# Fitting a minibinder to a nucleotidyltransferase surface

How can a small protein cover exposed aromatic and aliphatic side chains while accommodating the charged groups beside them? That is the problem posed by this site on a nucleotidyltransferase family protein from Actinomycetota.

The target sequence, possibly one domain of the protein: MALRLVVDREEIARVCRSRGVKHMRVFGSATGDRFDASRSDVDLLVEFEPGVVDLFDAYFGLKEDLELLFGRQVDLVMADAVRNPYFRAGALATAEELYAA

The starting 79-residue binder: MFKILLKLLKNPKFRKRFIKIYRRFEKERNKEIKKEVKKLIKRFFSLLKKFEKQDVDEPFVKKLSIQFLNKVEKILKKS

Here is the predicted structure of the unmutated complex.
């Protein structure tokens, strides 16, 4: 497992269900050997369920909930809306699943 | 100025609504309501910065921007 962040999968699932997350993956520095737990943001690819009407609230509510859970800043990327091919390729190369509904 | 926001402001209906809401925000005298709206403004612009780097779909950006405007209007109605 390349993920270096220690998190409770049960708590992640609870937060994701409450915020309408369909799929969430961790990527970037949190998955590599160079992860500095004291300095690094957690980069997450997230997809929300189609039934989530207010994506603005869902985004920032999820971000806040996960920041409390992880004890550090979280950077959420809406995977289904991103079109930058270099960003997508870099993120997907290291992505690991944290939650699937 | 973010290119994504400039594209949205080319739409006359969105631009007029954006300006109207901004003017209502400027006139707001309730300190707590104004602080609450400032928090939403900071969140919106931080999201636009990310969307610009990620080349997020224009229709998706428009949808979130409308949701932002709706939220600001709702908060301003509290006064």
């Amino acid at each position: 497992m390349a993920l270096r962040l220690v998190v409770d999968r049960e708590e992640i699932a609870r937060v994701c269900r409450s915020r309408g997350v369909k799929h969430m993956r961790v990527f970037g520095s949190a998955t590599g050997d160079r992860f500095d737990a004291s300095r690094s943001d957690v980069d997450l690819l997230v997809e929300f369920e189609p039934g989530v009407v207010d994506l603005f609230d869902a985004y920032f509510g999820l971000k806040e909930d996960l920041e409390l859970l992880f004890g550090r800043q979280v950077d959420l990327v809406m995977a289904d809306a991103v079109r930058n091919p270099y960003f997508r390729a870099g993120a997907l190369a290291t992505a690991e699943e944290l939650y699937a509904a | 100025m973010f290119k994504i926001l400039l594209k949205l402001l080319k739409n006359p209906k969105f631009r007029k609504r954006f300006i109207k809401i901004y003017r209502r925000f400027e006139k707001e005298r309730n300190k707590e309501i104004k602080k609450e709206v400032k928090k939403l403004i900071k969140r919106f612009f931080s999201l636009l910065k990310k969307f610009e780097k990620q080349d997020v779909d224009e229709p998706f950006v428009k949808k979130l921007s409308i949701q932002f405007l709706n939220k600001v209007e709702k908060i301003l109605k509290k006064s």

However plausible, the structures and binding effects described here are predictions, not measurements. Each variant mutates the best binder so far, called the reference.

## 1. What happens with Leu47 to Phe and Lys50 to Arg?

Binder Leu47 rests against target Tyr59 and Phe60, while binder Lys50 forms a salt bridge with target Asp75. The variant is far inferior by the score. Phe47 adds target Phe56 and Arg50 keeps the bridge, so the contacts do not explain the drop.

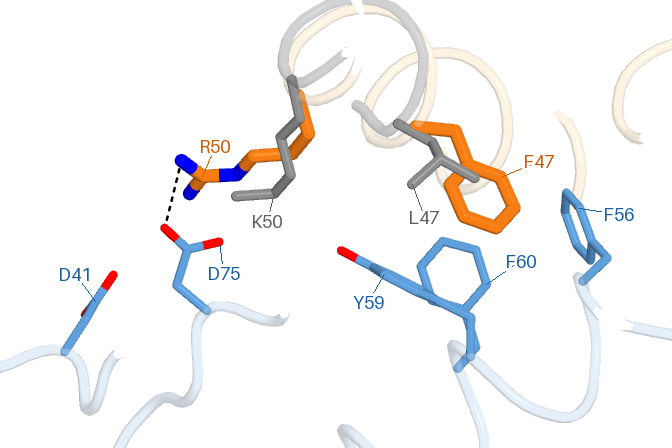
Leu47 to Phe and Lys50 to Arg, with old side chains gray, new ones orange, and target residues, including Phe56, Tyr59, Phe60 and Asp75, blue. Dashes in these pictures mark polar contacts in a single prediction; some don't hold up in repeat predictions, and the text doesn't count them.

## 2. How do Val56 to Ala, Glu58 to Pro and Leu64 to Val fare?

Val56, in a binder loop, touches target Ala81. In helix 4, Glu58 has no steady partner and Leu64 meets target Leu55. Superior by the score, this variant becomes the reference.

Ala56 keeps its contact, Pro58 grazes target Arg83, and Val64 adds target Phe56. Binder Phe51 now reaches target Met78 and Ala81. Smaller side chains may allow closer seating, and proline may steady the helix's start, but their effects cannot be separated.

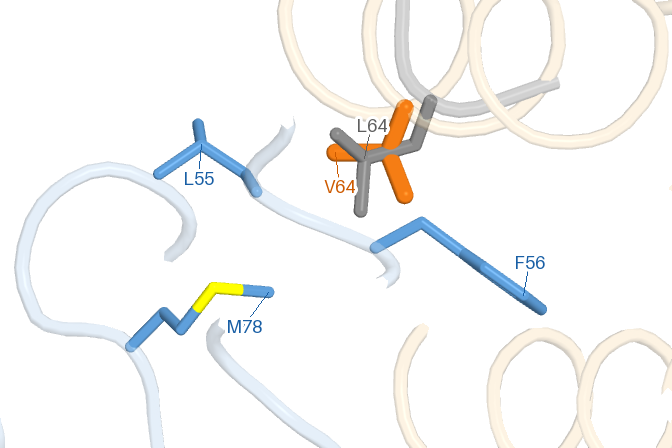
Leu64 to Val beside target Leu55, Phe56 and Met78.

## 3. What follows from Phe68 to Ile and Lys71 to Arg?

Both original residues lie against target Phe56, and Lys71 also pairs with target Asp57. By the score, the result is far inferior. Ile68 still touches the ring and Arg71 keeps the salt bridge, but binder positions 44, 47, 64 and 71 lose target Phe56 as 40 and 43 gain it. The pocket around that ring may be distorted.

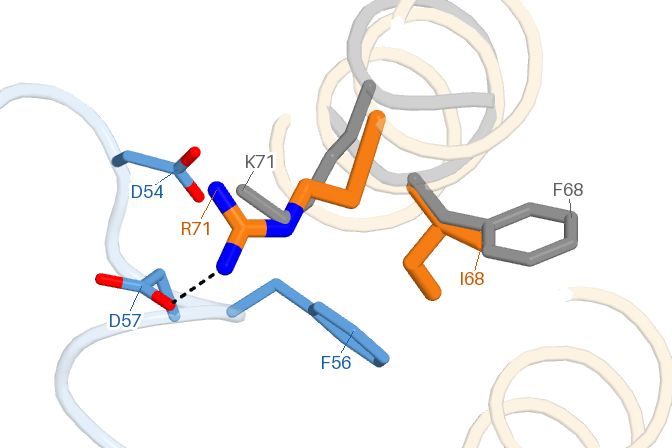
Phe68 to Ile and Lys71 to Arg near target Asp54, Phe56 and Asp57.

## 4. What about Lys50 to His and Phe68 to Glu?

Lys50 pairs with target Asp75, and Phe68 covers target Phe56. This variant scores as far inferior and cannot be placed reliably on the target. Burying a carboxylate against an aromatic ring is probably costly, and mostly neutral histidine may not sustain the salt bridge.

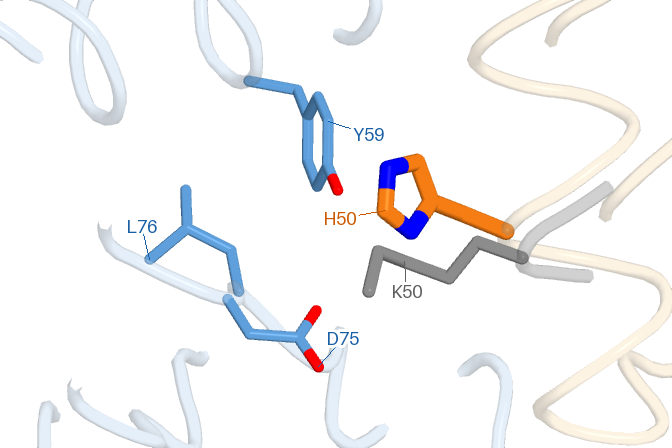
Lys50 to His with target Tyr59, Asp75 and Leu76.

## 5. What do Lys53 to Glu and Gln54 to Ile do?

At the end of binder helix 3, Lys53 has no lasting contact and Gln54 touches target Val77. The pair is superior by the score and is carried forward.

Glu53 also lacks a steady partner, while Ile54 brushes target Val77, Ala81, Val82 and Asn84. Binder Asp55 gains a backbone hydrogen bond to target Arg83, and binder Lys71 a salt bridge to target Asp54. Isoleucine plausibly suits this largely nonpolar patch, though either mutation could contribute.

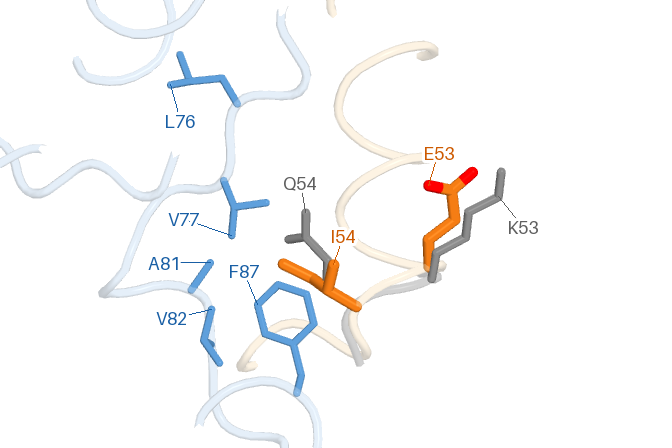
Lys53 to Glu and Gln54 to Ile near target Val77, Ala81, Val82 and Phe87.

## 6. How do Ser46 to Thr, Ile54 to Gln and Phe68 to Trp compare?

Ser46 grazes target Phe60, Ile54 skims the patch around target Val82, and Phe68 meets target Phe56. The score rates the variant inferior. Thr46 loses steady contact, Gln54 returns to target Val77, and Trp68 holds target Phe56 while binder Phe44 loses it. Either the larger ring or the loss of isoleucine could be responsible.

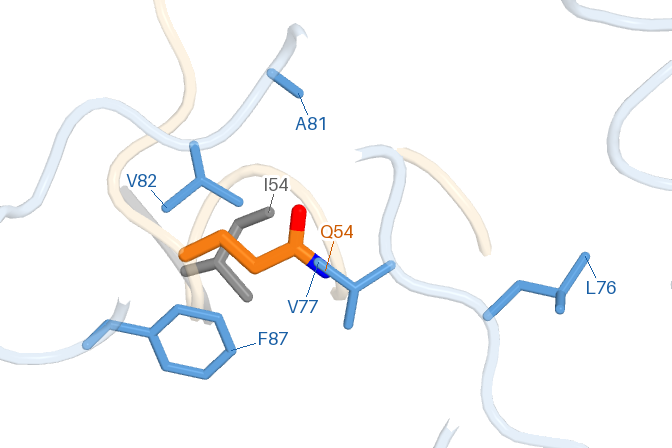
Ile54 to Gln beside target Val77, Ala81, Val82 and Phe87.

## 7. What comes of Leu47 to Asn and Gln67 to Glu?

Leu47 touches target Phe56, Tyr59 and Phe60, while Gln67 hydrogen-bonds to the backbone of target Val53, Leu55 and Phe56. The outcome is far inferior by the score, with no dependable binding geometry. Asparagine probably suits the aromatic patch poorly, and glutamate lacks the hydrogen-bond donor of glutamine's amide.

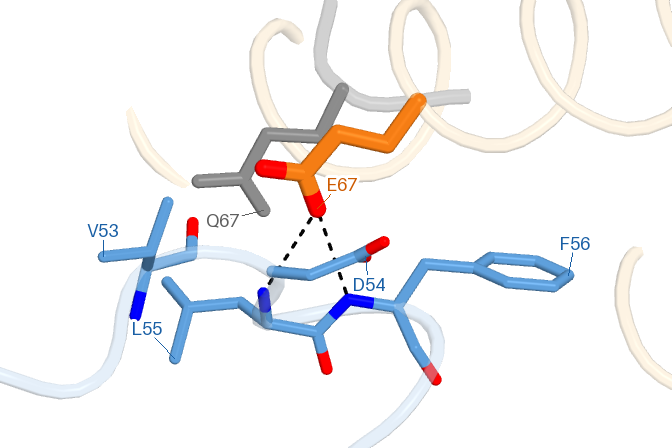
Gln67 to Glu with target Val53, Asp54, Leu55 and Phe56.

## 8. What is the effect of Arg43 to Gln and Asp57 to Ser?

Arg43 lies on target Phe60 and pairs with target Glu64. Binder Asp57 touches target Arg83 and bonds backbone to backbone with target Ala81. The score is about level, so the reference stays.

Ser57 keeps both contacts, as suits a bond made by the main chain. Gln43 retains target Phe60, and binder Lys39 takes over the salt bridge, perhaps compensating.

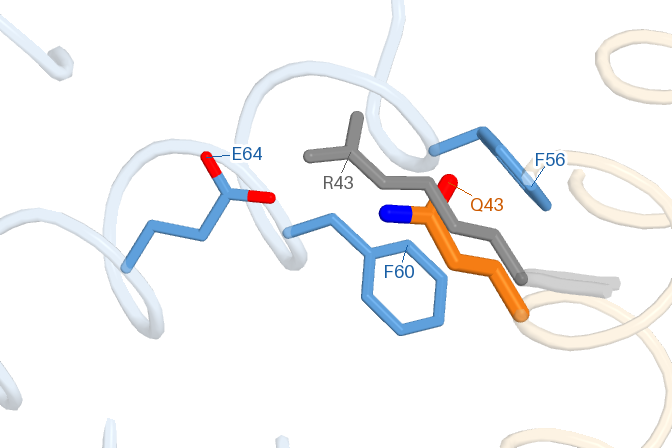
Arg43 to Gln near target Phe56, Phe60 and Glu64.

## 9. Where do Ala56 to Ser and Lys71 to Asn lead?

Ala56 touches target Ala81, while Lys71 bridges target Asp54 and Asp57 and leans on target Phe56. The variant roughly ties with the reference and is not kept. Ser56 hydrogen-bonds to the backbone of target Ala81, and Asn71 to target Asp54, possibly offsetting the lost salt bridges.

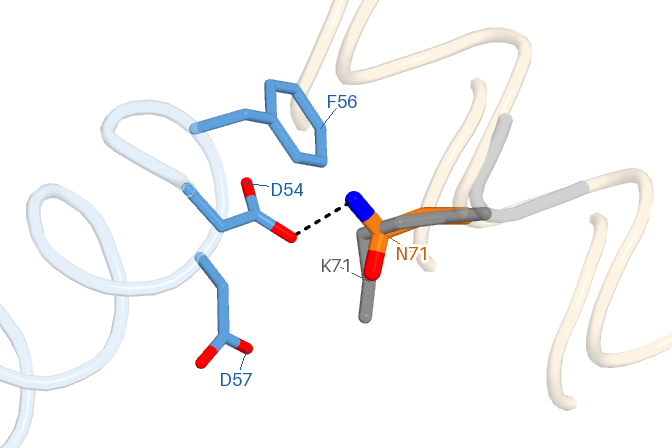
Lys71 to Asn beside target Asp54, Phe56 and Asp57.

## 10. What happens with Ser46 to Asp and Phe68 to Lys?

Ser46 lightly touches target Phe60, and Phe68 sits against target Phe56. The score marks this variant as far inferior. Both new residues keep those partners, but binder Gln67 loses its hydrogen bond to target Phe56, and binder Lys71 leaves that ring. Charged lysine seems a poor substitute for an aromatic pocket wall.

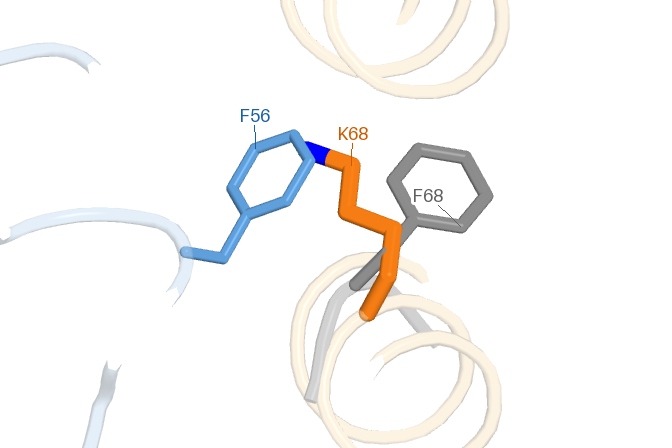
Phe68 to Lys beside target Phe56.

## 11. How do Leu40 to Trp, Leu47 to Val and Phe68 to Asn fare?

All three original residues touch target Phe56, Leu40 only faintly, and Leu47 also meets target Tyr59 and Phe60. Together the mutations are far inferior by the score. Trp40 makes fuller contact and the others keep their partners, yet binder Gln67 and Lys71 again lose their hold on target Phe56. The repetition suggests that binder Phe68 helps position its neighbours.

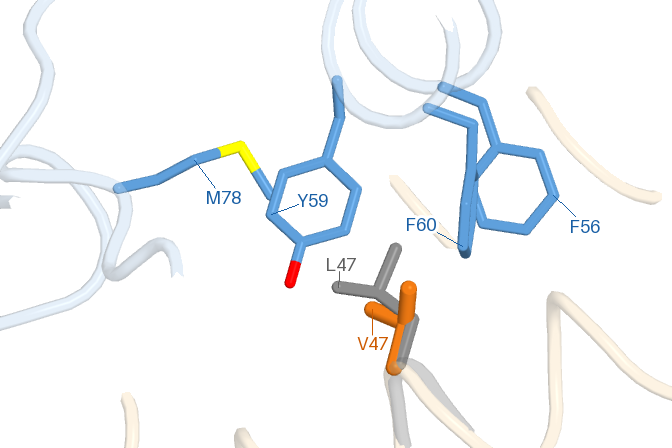
Leu47 to Val with target Phe56, Tyr59, Phe60 and Met78.

## 12. What about Val64 to Glu and Lys71 to Glu?

Val64 nestles against target Leu55 and Phe56, and Lys71 pairs with target Asp54 and Asp57. Far inferior by the score, the variant yields no trustworthy model of the complex. One new carboxylate would face nonpolar groups and the other two acids, so desolvation and repulsion are likely costs.

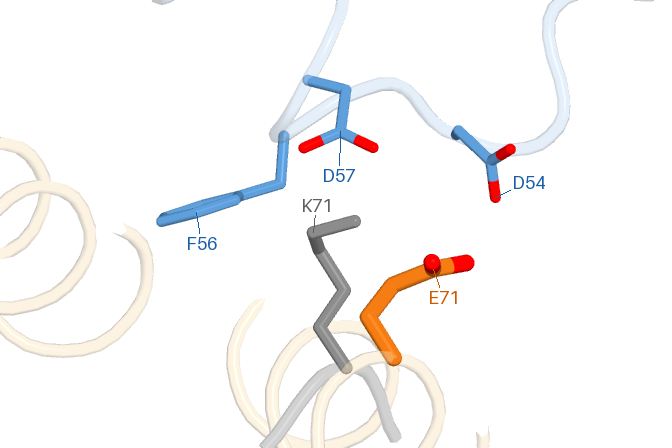
Lys71 to Glu with target Asp54, Phe56 and Asp57.

## 13. What do Lys50 to Asn and Lys71 to Met do?

Lys50 forms a salt bridge with target Asp75, as Lys71 does with target Asp54 and Asp57. The score hardly moves, and the reference stands. Asn50 hydrogen-bonds to target Asp75 and the backbone of target Leu76, while Met71 lies along target Phe56 and Asp57. Neutral contacts can apparently stand in for these charge pairs.

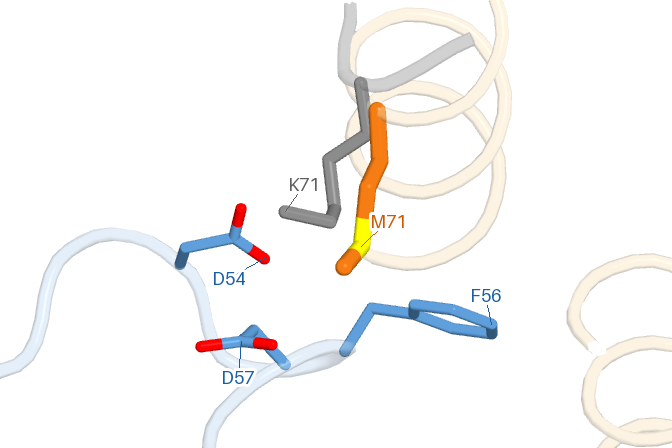
Lys71 to Met near target Asp54, Phe56 and Asp57.

## 14. What follows from Arg43 to Phe and Phe60 to Met?

Arg43 engages target Phe60 and Glu64, while the binder's own Phe60 touches target Leu55, Met78, Asp80 and Ala81. The variant is comparable by the score and is set aside.

Phe43 spreads over target Phe56, Tyr59, Phe60 and Lys63, and binder Lys39 picks up the salt bridge. Met60 loses target Asp80, and binder Leu47 loses target Phe60, so gains and losses may cancel.

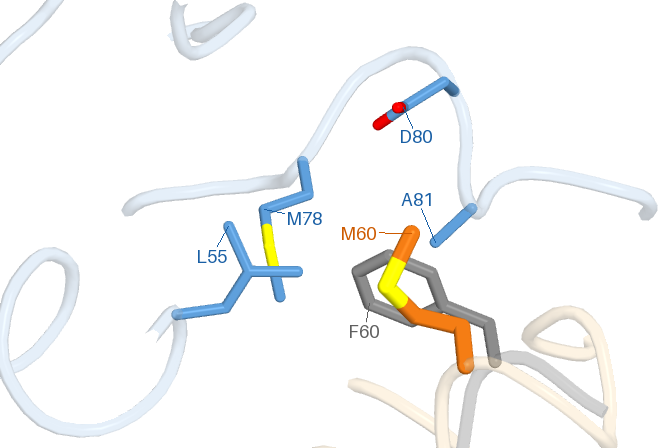
Binder Phe60 to Met beside target Leu55, Met78, Asp80 and Ala81.

## 15. What comes of Phe60 to Ile and Lys63 to Glu?

Binder Phe60 spans target Leu55, Met78, Asp80 and Ala81, and Lys63 just reaches target Leu55. This variant proves superior by the score and becomes the reference.

Ile60 keeps only target Asp80 and Ala81, while Glu63 settles against target Leu55. Binder Glu53 gains a backbone hydrogen bond to target Asn84, and binder Lys50 reaches target Val77. With no salt bridge from Glu63 to the target, a shift in seating is one possible explanation, attributable to neither mutation alone.

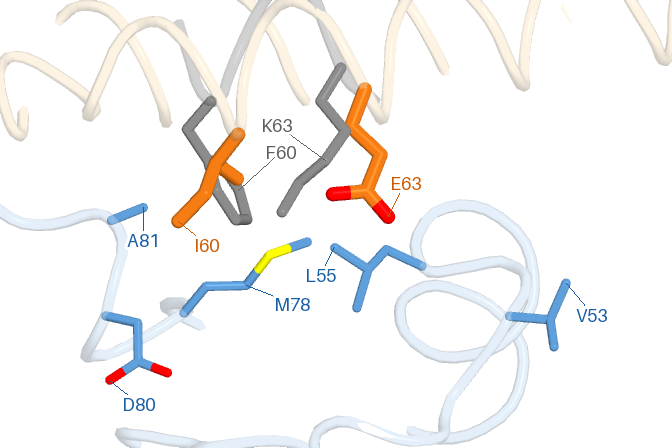
Binder Phe60 to Ile and Lys63 to Glu near target Leu55, Met78, Asp80 and Ala81.

## 16. How do Glu53 to Tyr, Gln67 to Tyr and Phe68 to Gln compare?

Glu53 contacts target Asn84 and Phe87, Gln67 bonds to the target backbone, and Phe68 covers target Phe56. The combination is inferior by the score. Tyr53 and Gln68 preserve their positions' contacts, but Tyr67 merely rests on target Val53 and Asp54. The missing hydrogen bonds probably matter, as may the missing ring at binder position 68.

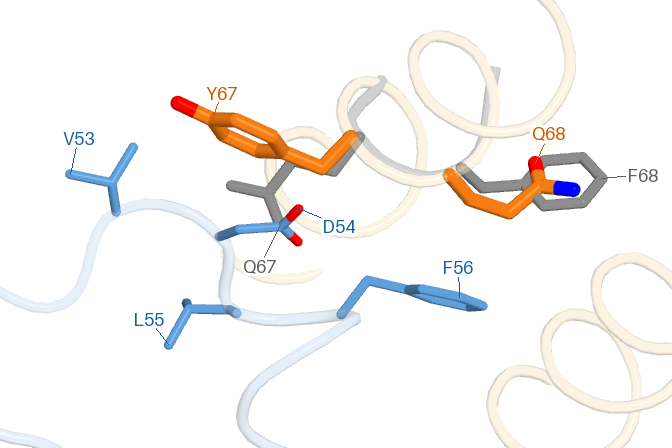
Gln67 to Tyr and Phe68 to Gln with target Val53, Asp54, Leu55 and Phe56.

## 17. What is the effect of Phe51 to Arg and Gln67 to Lys?

Phe51 lies against target Met78, and Gln67 bonds to the backbone of target Val53, Leu55 and Phe56. By the score, the variant is far inferior. Of those bonds, Lys67 keeps only that to target Val53, while Arg51 just skims target Met78 and Ala81. Lysine's side chain cannot accept hydrogen bonds and arginine ill suits a nonpolar patch, so both may contribute.

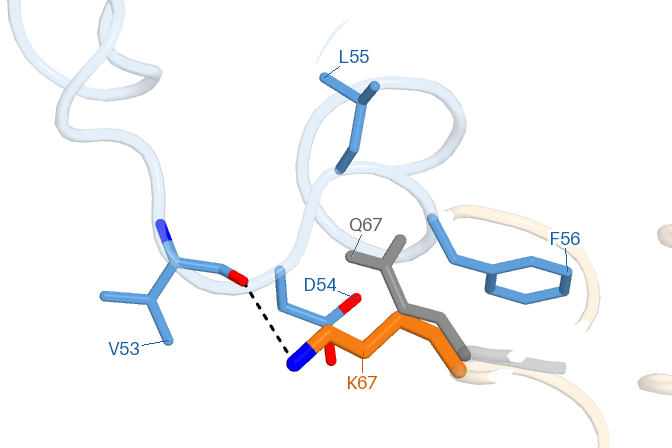
Gln67 to Lys beside target Val53, Asp54, Leu55 and Phe56.

## What does this target want from a binder?

The best design is variant 15, far superior to the start by the score and with a confidently predicted interface. It carries Lys53 to Glu, Gln54 to Ile, Val56 to Ala, Glu58 to Pro, Phe60 to Ile, Lys63 to Glu and Leu64 to Val.

Its sequence: MFKILLKLLKNPKFRKRFIKIYRRFEKERNKEIKKEVKKLIKRFFSLLKKFEEIDADPPIVKEVSIQFLNKVEKILKKS

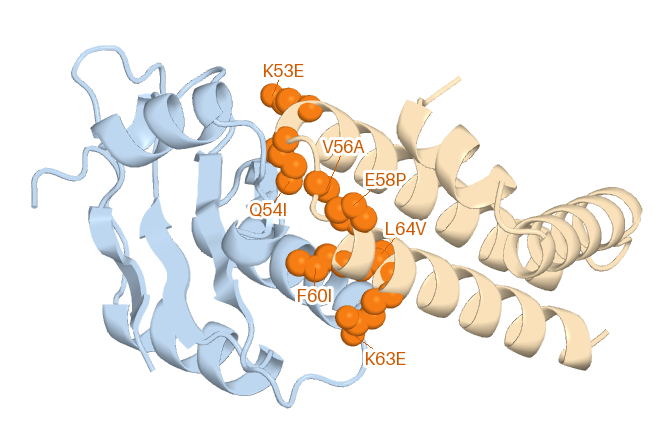
The final complex, with the target pale blue, the binder pale orange and mutated side chains as orange spheres.

The predictions favor a nonpolar pocket around target Phe56, built from binder Leu40, Phe44, Val64 and Phe68. Alongside it, binder Leu47 covers target Tyr59 and Phe60, and binder Phe51 covers target Met78. They also favor the amide of binder Gln67 against the target backbone. Aliphatic side chains at binder positions 54 and 60 flank a stretch whose main chain bonds to target Ala81, Arg83 and Asn84.

Binder positions 43, 50 and 71 face target acids and suit positive charges, though neutral residues that keep contact can serve. Since the mutations come in groups, the cautions are inferences: avoid replacing binder Gln67 or Phe68, putting polar or charged groups at binder positions 47, 51 and 64, or presenting an acid to the target's aspartates from position 71.